# Fitting a helical minibinder to a Hint domain-containing protein

A tryptophan, with the largest ring system of any standard amino acid, sits on a strand in the binding site of this Hint domain-containing protein from unclassified Frigidibacter. The starting design was a three-helix minibinder of 75 residues.

Target: MNFDLMRFTTENISPASTRPITAPPTAPVGPADRKDSVWSLPGLCWNANVMTSFGALPVQVLRQHDPLRLDDGQIRRIAWIDKVQLDEGFLASFPDAQPILIRAGALGPGLPARDMTVSPAQKVQSRMMNFSTEVRAARELIGRPGVMRKPETIVTYYLFHCGQPACVQAEGVTLQTAP

Starting binder: MREEERLSEREREVEALSRRLSKLIPEYLREPTPQIQLRILRYFSQLIRFFGKEPRRELYEILQDIFEEAAARRR

Folding the sequences together gives this model.
């Protein structure tokens, strides 16, 4: 990657003779021609309940050092947690970042326990049709009954890890997390 | 003078954001962590607002290239 960002931004910042051309950005800019761009940050949307040693808590209330209960029963503390908000302009330019809705029961009997919305990059454990259990990014499950892209005008992903790979539980579904 | 002062302020902010991104991008490509990626996204979202349609398109393409390169290296 040999792109010189400093030179590009210096050469292209608002021409001195031009006021910002800002009819408000009303519609998304046209799609990027890079149709294979894949959103890579995992995460959960608002109100997904994550299992902790204190019981299930909504992801938006979790904080660094909170003790998560892993799928094997071990306790691991959150080493890092943050959130990213993607606005309409960003989503128009990066449509793969749009969230995935997973309806209750779509990944196996009683899993998830409630509808939940996740990043398309979020690795989730799912029971496959041959009864095997596999881990897949949520986008790879689109097309299963109850798993679909749910476009939004704005989305917030809460993402976290425990300082090492860890399998946490959201709405009863095992999720892979990693630094 | 007021217009020149406003342009100078915009130029300084763009320069500062560009400098922060220019330091973060190589660090991210060397060690692609979600912490660095999220910081890149935050600075990028602040930076993109200073540009019109065509430079924005190019900046989005560059961001996507950075993310794709990082993903290839993680493999």

That tryptophan, W80, faced the binder's second helix. The first helix lay along the target's M6, T9 and I13, while the third reached from F8 to F90 and F94.

All structures were modelled, and every gain, loss or tie in binding was computed, not measured. A script mutated the binder, and each design was compared with the incumbent, the best so far.

## 1. Positions 35 and 68

The first design changed Q to E at position 35 and E to K at position 68. Q35 had packed on the target's W80 and hydrogen-bonded to H161; E68 had hydrogen-bonded to S37.

The pair was predicted to improve binding and became the incumbent. E35 kept those contacts and also packed against H161, while K68 lay against the target's D36. Lysine plausibly suits that acidic neighbor, though neither mutation was tested alone.

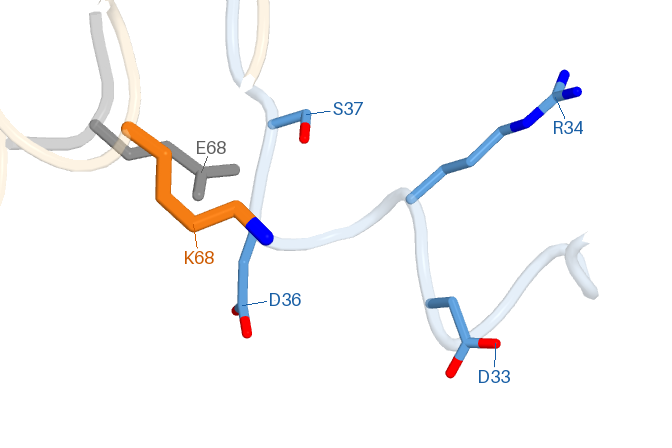
E to K at position 68 near the target's D36 and S37, with the old side chain gray, the new one orange and target residues blue. Only one of the repeated predictions is pictured each time, with dashes for its possible hydrogen bonds; the text goes by what most predictions agree on, which may be fewer bonds.

## 2. Position 55

Next came P to Q at position 55, where proline had rested against the target's F8 and N12.

Predicted to be helpful, this mutation was carried forward. Glutamine kept both partners. Elsewhere, the binder's R10 gained a hydrogen bond to the target's I13 backbone, and its Y60 gained one to the F90 backbone. Removing a rigid proline may have let the third helix settle differently.

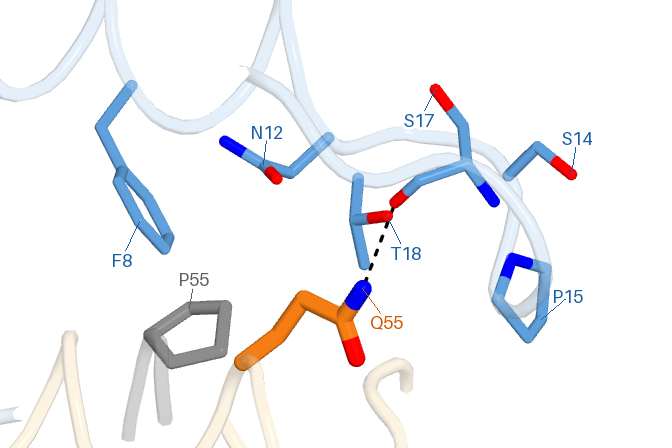
P to Q at position 55, with the target's F8 and N12.

## 3. Positions 58 and 60

This design combined E to K at position 58 with Y to G at position 60. E58 had touched the target's F8, and Y60 had covered G89, F90, S93 and F94.

The pair was predicted to be harmless, and the incumbent stayed. K58 still met F8, but glycine only grazed F94. The binder shifted and brought its F44 onto the target's F90, perhaps compensating for the missing ring.

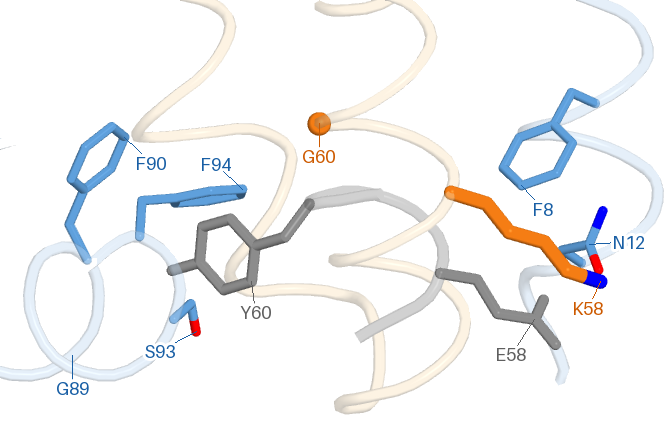
Y to G at position 60 and E to K at position 58, with the target's F8, F90 and F94.

## 4. Positions 21, 35 and 61

The mutations were L to M at position 21, E to P at position 35 and E to M at position 61. The old residues had met, respectively, the target's L5, W80 with H161, and, faintly, P24.

Predicted binding held steady, so none was kept. M21 and P35 still packed on L5 and W80, while M61 had no lasting partner. The hydrogen bond to H161 vanished, suggesting it was dispensable in this combination.

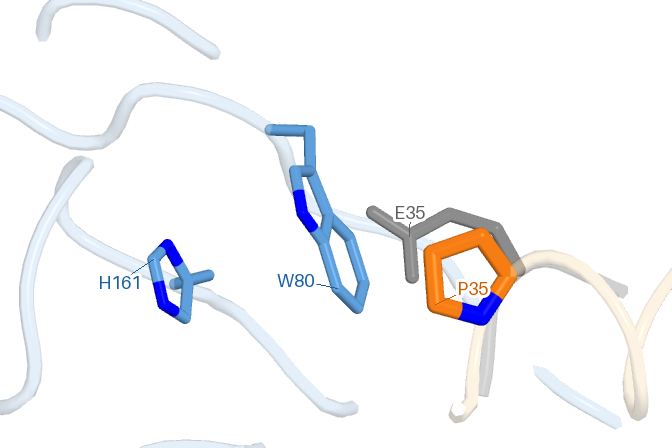
E to P at position 35, with the target's W80 and H161.

## 5. Position 66

Here the mutation was I to V at position 66, which had packed on the target's F3.

It was predicted to be harmless and was not adopted. Valine still reached F3, so a slightly smaller hydrophobic side chain apparently sufficed.

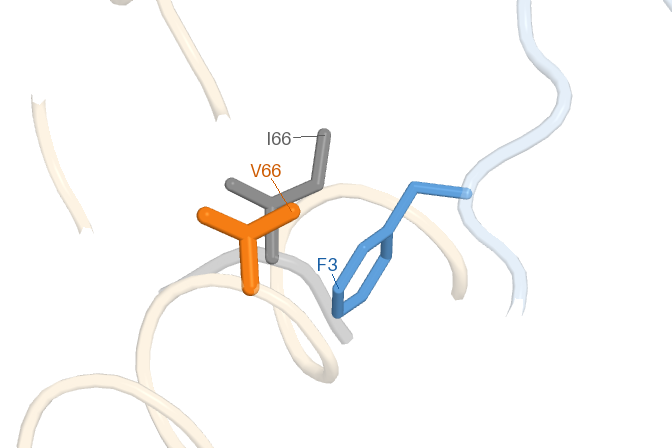
I to V at position 66, beside the target's F3.

## 6. Positions 10, 28 and 73

This design made R to V at position 10, Y to L at position 28 and R to N at position 73. R10 had bonded to the target's I13 backbone and packed on P15. Y28 had brushed S40, and R73 had no steady partner.

Together they were predicted to weaken binding. V10 only skimmed P15, and the other two made no stable contact. Losing arginine's reach may have mattered, but the blame cannot be assigned.

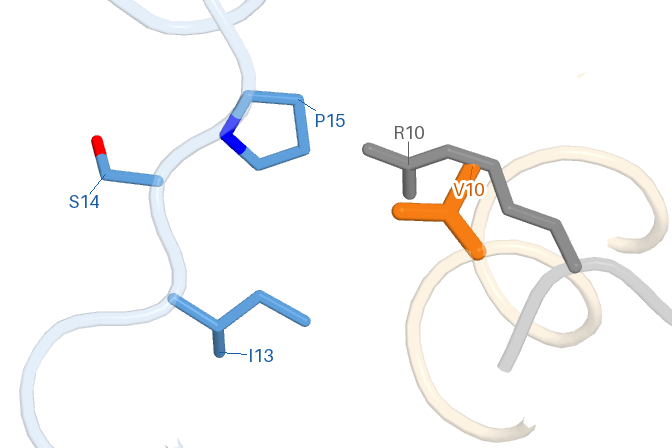
R to V at position 10, with the target's I13 and P15.

## 7. Position 22

S to Q at position 22 replaced a serine that had hardly reached the target's L5 and M6.

The prediction was for unchanged binding, and the incumbent remained. Glutamine hydrogen-bonded to the backbone of the target's F3, L5 and M6. Such bonds may only repay the cost of displacing water.

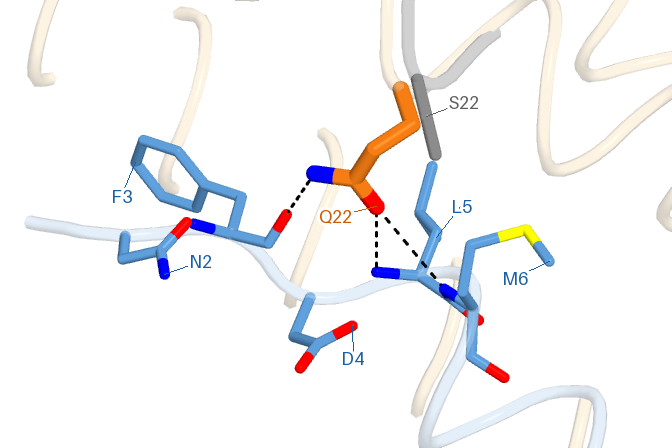
S to Q at position 22, with the target's F3, L5 and M6.

## 8. Positions 58 and 61

E to G at position 58 came with E to D at position 61. The glutamates had packed on the target's F8 and grazed P24, respectively.

This pair was predicted to be harmful. G58 nearly lost F8, and D61 had no steady contact. Since lysine had been tolerated at 58, side-chain length may matter more than charge there; glycine can also destabilize a helix.

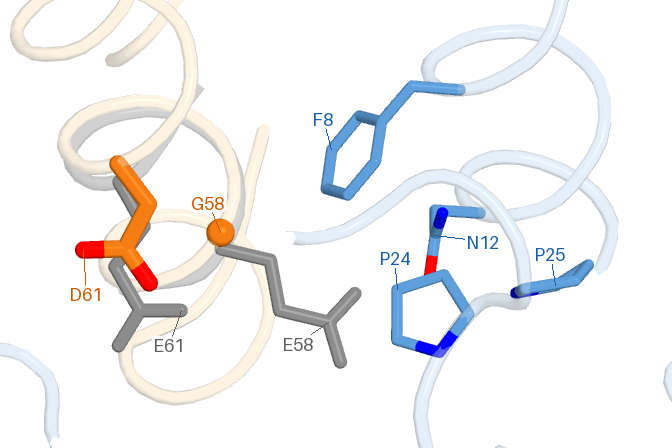
E to G at position 58 and E to D at position 61, with the target's F8 and P24.

## 9. Positions 19 and 60

The next design paired R to M at position 19 with Y to W at position 60. R19 had just touched the target's M6, while Y60 had lain across the F90 patch.

The combination was predicted to impair binding. M19 packed on M6. W60 kept F90 and F94 but reached toward the target's G30 and P31, and the binder shifted. The larger ring may have fitted poorly in the original arrangement.

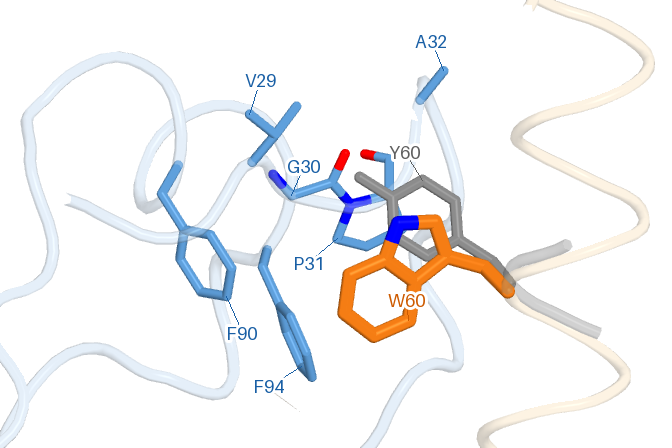
Y to W at position 60, with the old binder laid onto the new pose near the target's G30, P31, F90 and F94.

## 10. Position 11

E to K at position 11 reversed a charge that had lain against the target's I13.

This was predicted to be harmless and was left behind. Lysine also packed on I13, probably through its carbon chain. The binder's R10 and Y60 lost their hydrogen bonds to target backbone, so neither bond looked essential.

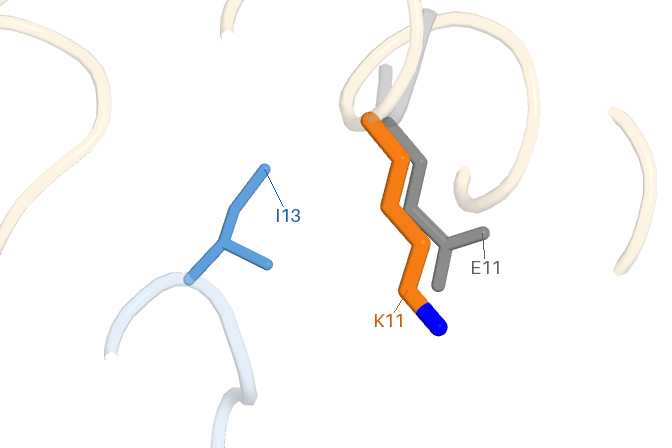
E to K at position 11, against the target's I13.

## 11. Position 42

R to A at position 42 replaced an arginine that had formed a salt bridge with the target's D82 and a hydrogen bond to the K83 backbone.

The mutation was predicted to weaken binding. Alanine made no steady contact. Made alone, this change was good evidence that the site favored a long, positive side chain.

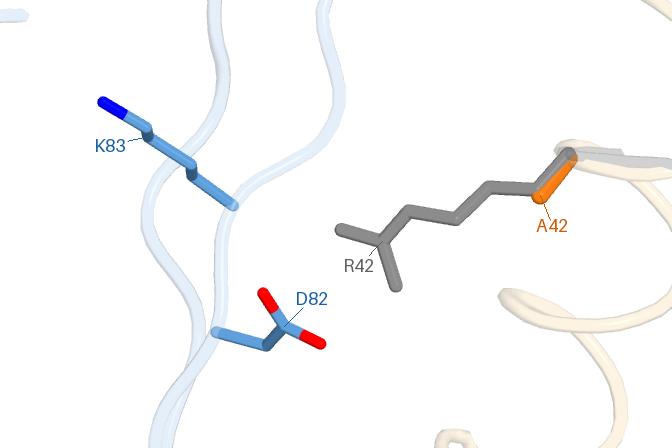
R to A at position 42, with the target's D82 and K83.

## 12. Positions 47, 60 and 61

This design introduced L to A at position 47, Y to D at position 60 and E to P at position 61. L47 had packed on the target's T9, Y60 on the F90 patch, and E61 had brushed P24.

The set was predicted to be harmful. The binder shifted, A47 lost T9, and D60 bonded to S93 but left F90. Lost packing, a charge beside aromatic rings and a proline within a helix were all plausible causes.

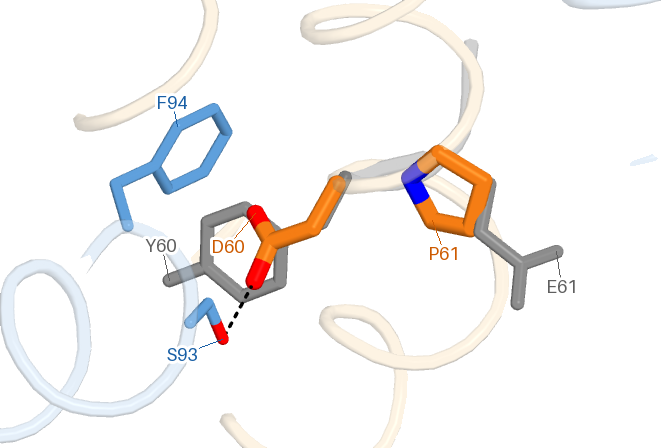
Y to D at position 60 and E to P at position 61, with the old binder laid onto the new pose by the target's S93 and F94.

## 13. Position 19

R to M at position 19 returned on its own, again replacing a faint contact with the target's M6.

Binding was predicted to stay about level, and the incumbent held. Methionine packed on M6 without evident benefit. That pointed to the tryptophan as the likely problem in design 9.

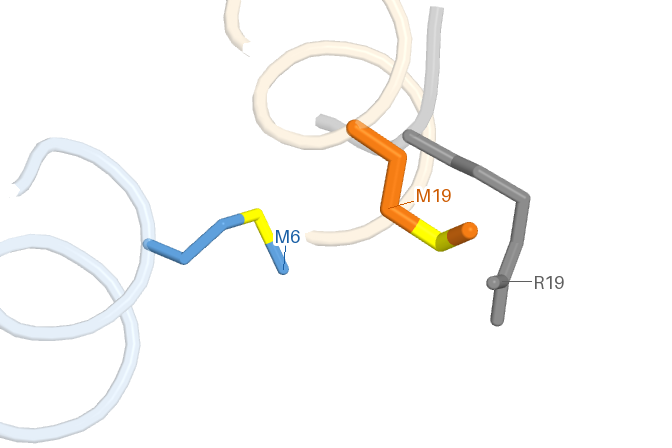
R to M at position 19, beside the target's M6.

## 14. Positions 19, 38 and 59

The mutations were R to K at position 19, L to G at position 38 and L to E at position 59. R19 had grazed the target's M6, L38 had nestled among W80, D82, V84 and L159, and L59 had packed on F8.

They were predicted to impair binding severely, and no reliable bound arrangement emerged. With position 19 already tolerant of methionine, suspicion fell on the leucines: glycine would leave a cavity, and glutamate would press a charge against a phenyl ring.

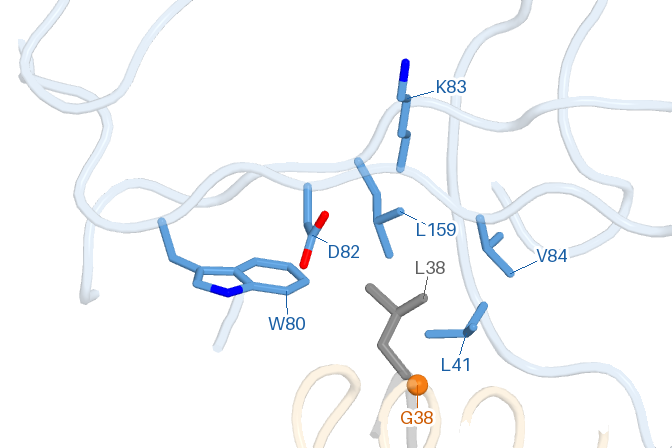
L to G at position 38, with the variant laid onto the earlier pose among the target's W80, D82, V84 and L159.

## 15. Positions 60 and 69

Y to R at position 60 accompanied E to D at position 69. Y60 had covered the target's F90 patch, and E69 had touched M1.

A large loss of binding was predicted. R60 kept only S93, and D69 almost lost M1. Because glycine had been tolerated at 60, an ill-suited charge seemed a better explanation than the missing ring, though D69 may have contributed.

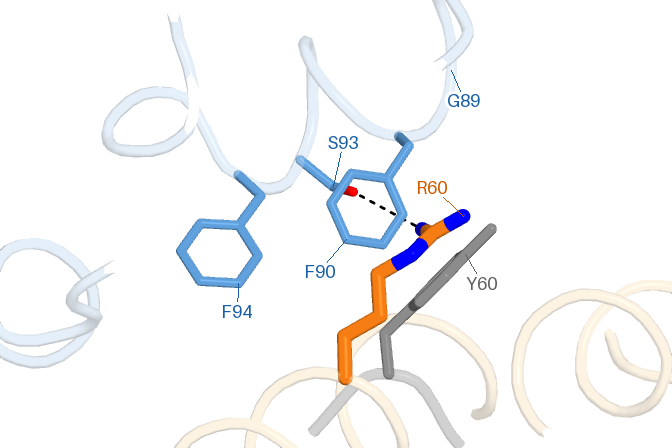
Y to R at position 60, with the target's F90, S93 and F94.

## 16. Positions 10 and 28

This design made R to Y at position 10 and Y to H at position 28. R10 had engaged the target's I13 and P15, and Y28 had skimmed S40.

The pair was predicted to weaken binding. Y10 scarcely met I13, and H28 had no steady partner. As in design 6, both positions changed, so either could have been responsible.

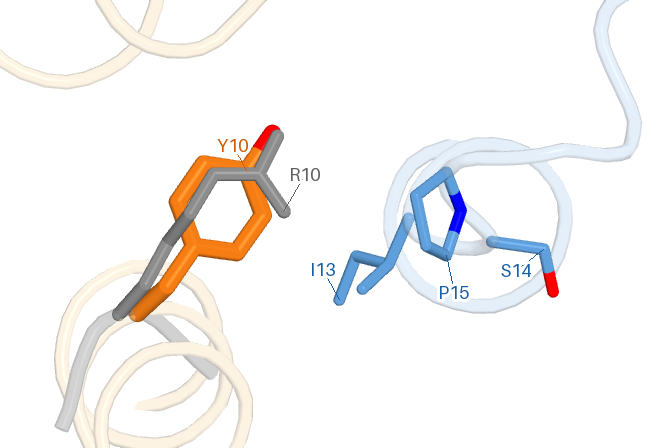
R to Y at position 10, with the target's I13 and P15.

## 17. Positions 61, 64 and 71

This design combined E to D at position 61, Q to H at position 64 and A to N at position 71. E61 had brushed the target's P24, Q64 had bonded to the S93 backbone and packed on F94, and A71 had no steady partner.

Predicted to strengthen binding, the set became the incumbent. H64 packed on the target's V38 and F94, and N71 hydrogen-bonded to the V38 backbone. D61 made no steady contact, so the new hold on V38 was the likeliest explanation, although no mutation was isolated.

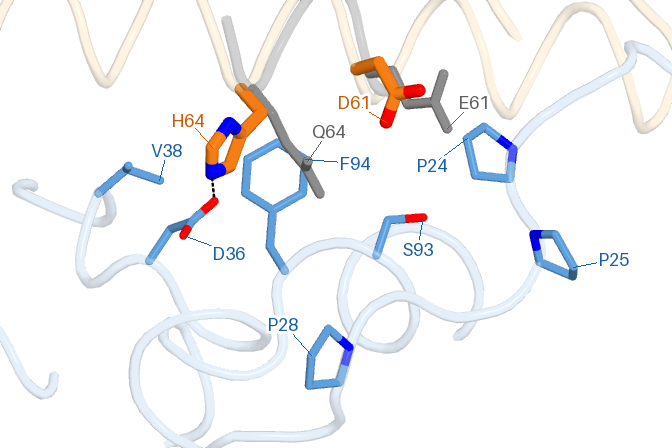
Q to H at position 64 and E to D at position 61, with the target's P24, V38, S93 and F94.

## What this target wants

Design 17 was the overall best, carrying E35, Q55, D61, H64, K68 and N71. It had a confidently modelled interface and was predicted to bind far better than the start.

Final binder: MREEERLSEREREVEALSRRLSKLIPEYLREPTPEIQLRILRYFSQLIRFFGKEQRRELYDILHDIFKEANARRR

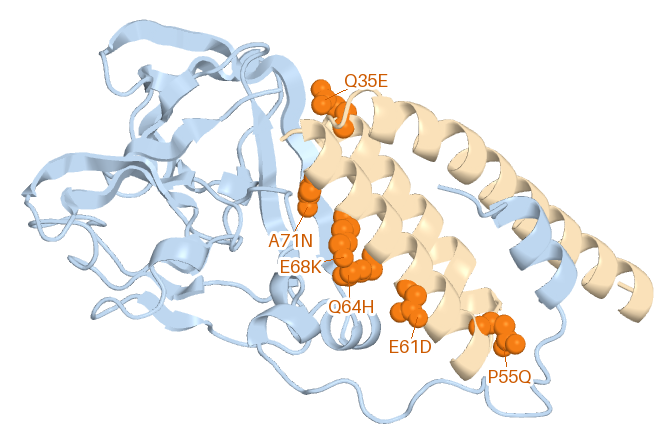
The final complex, with the target pale blue, the binder pale orange and side chains that differ from the start as orange spheres.

The predictions favored a hydrophobic center with a charged anchor beside it: the binder's L38 by the target's W80, L59 on F8, and R42 paired with D82. The evidence was direct for R42, while the leucines were only changed together.

On the third helix, they favored glutamine over proline at 55, a long side chain at 58 and tyrosine at 60. H64 and N71 around the target's V38, and E35 with K68, were favored as groups. Positions 11, 19, 22 and 66 accepted the substitutions tried without a predicted gain.

The predictions argued against stripping the central leucines, shortening R42, putting a charge or tryptophan at 60, or replacing R10 and Y28 together. Extra hydrogen bonds alone did not guarantee better predicted binding.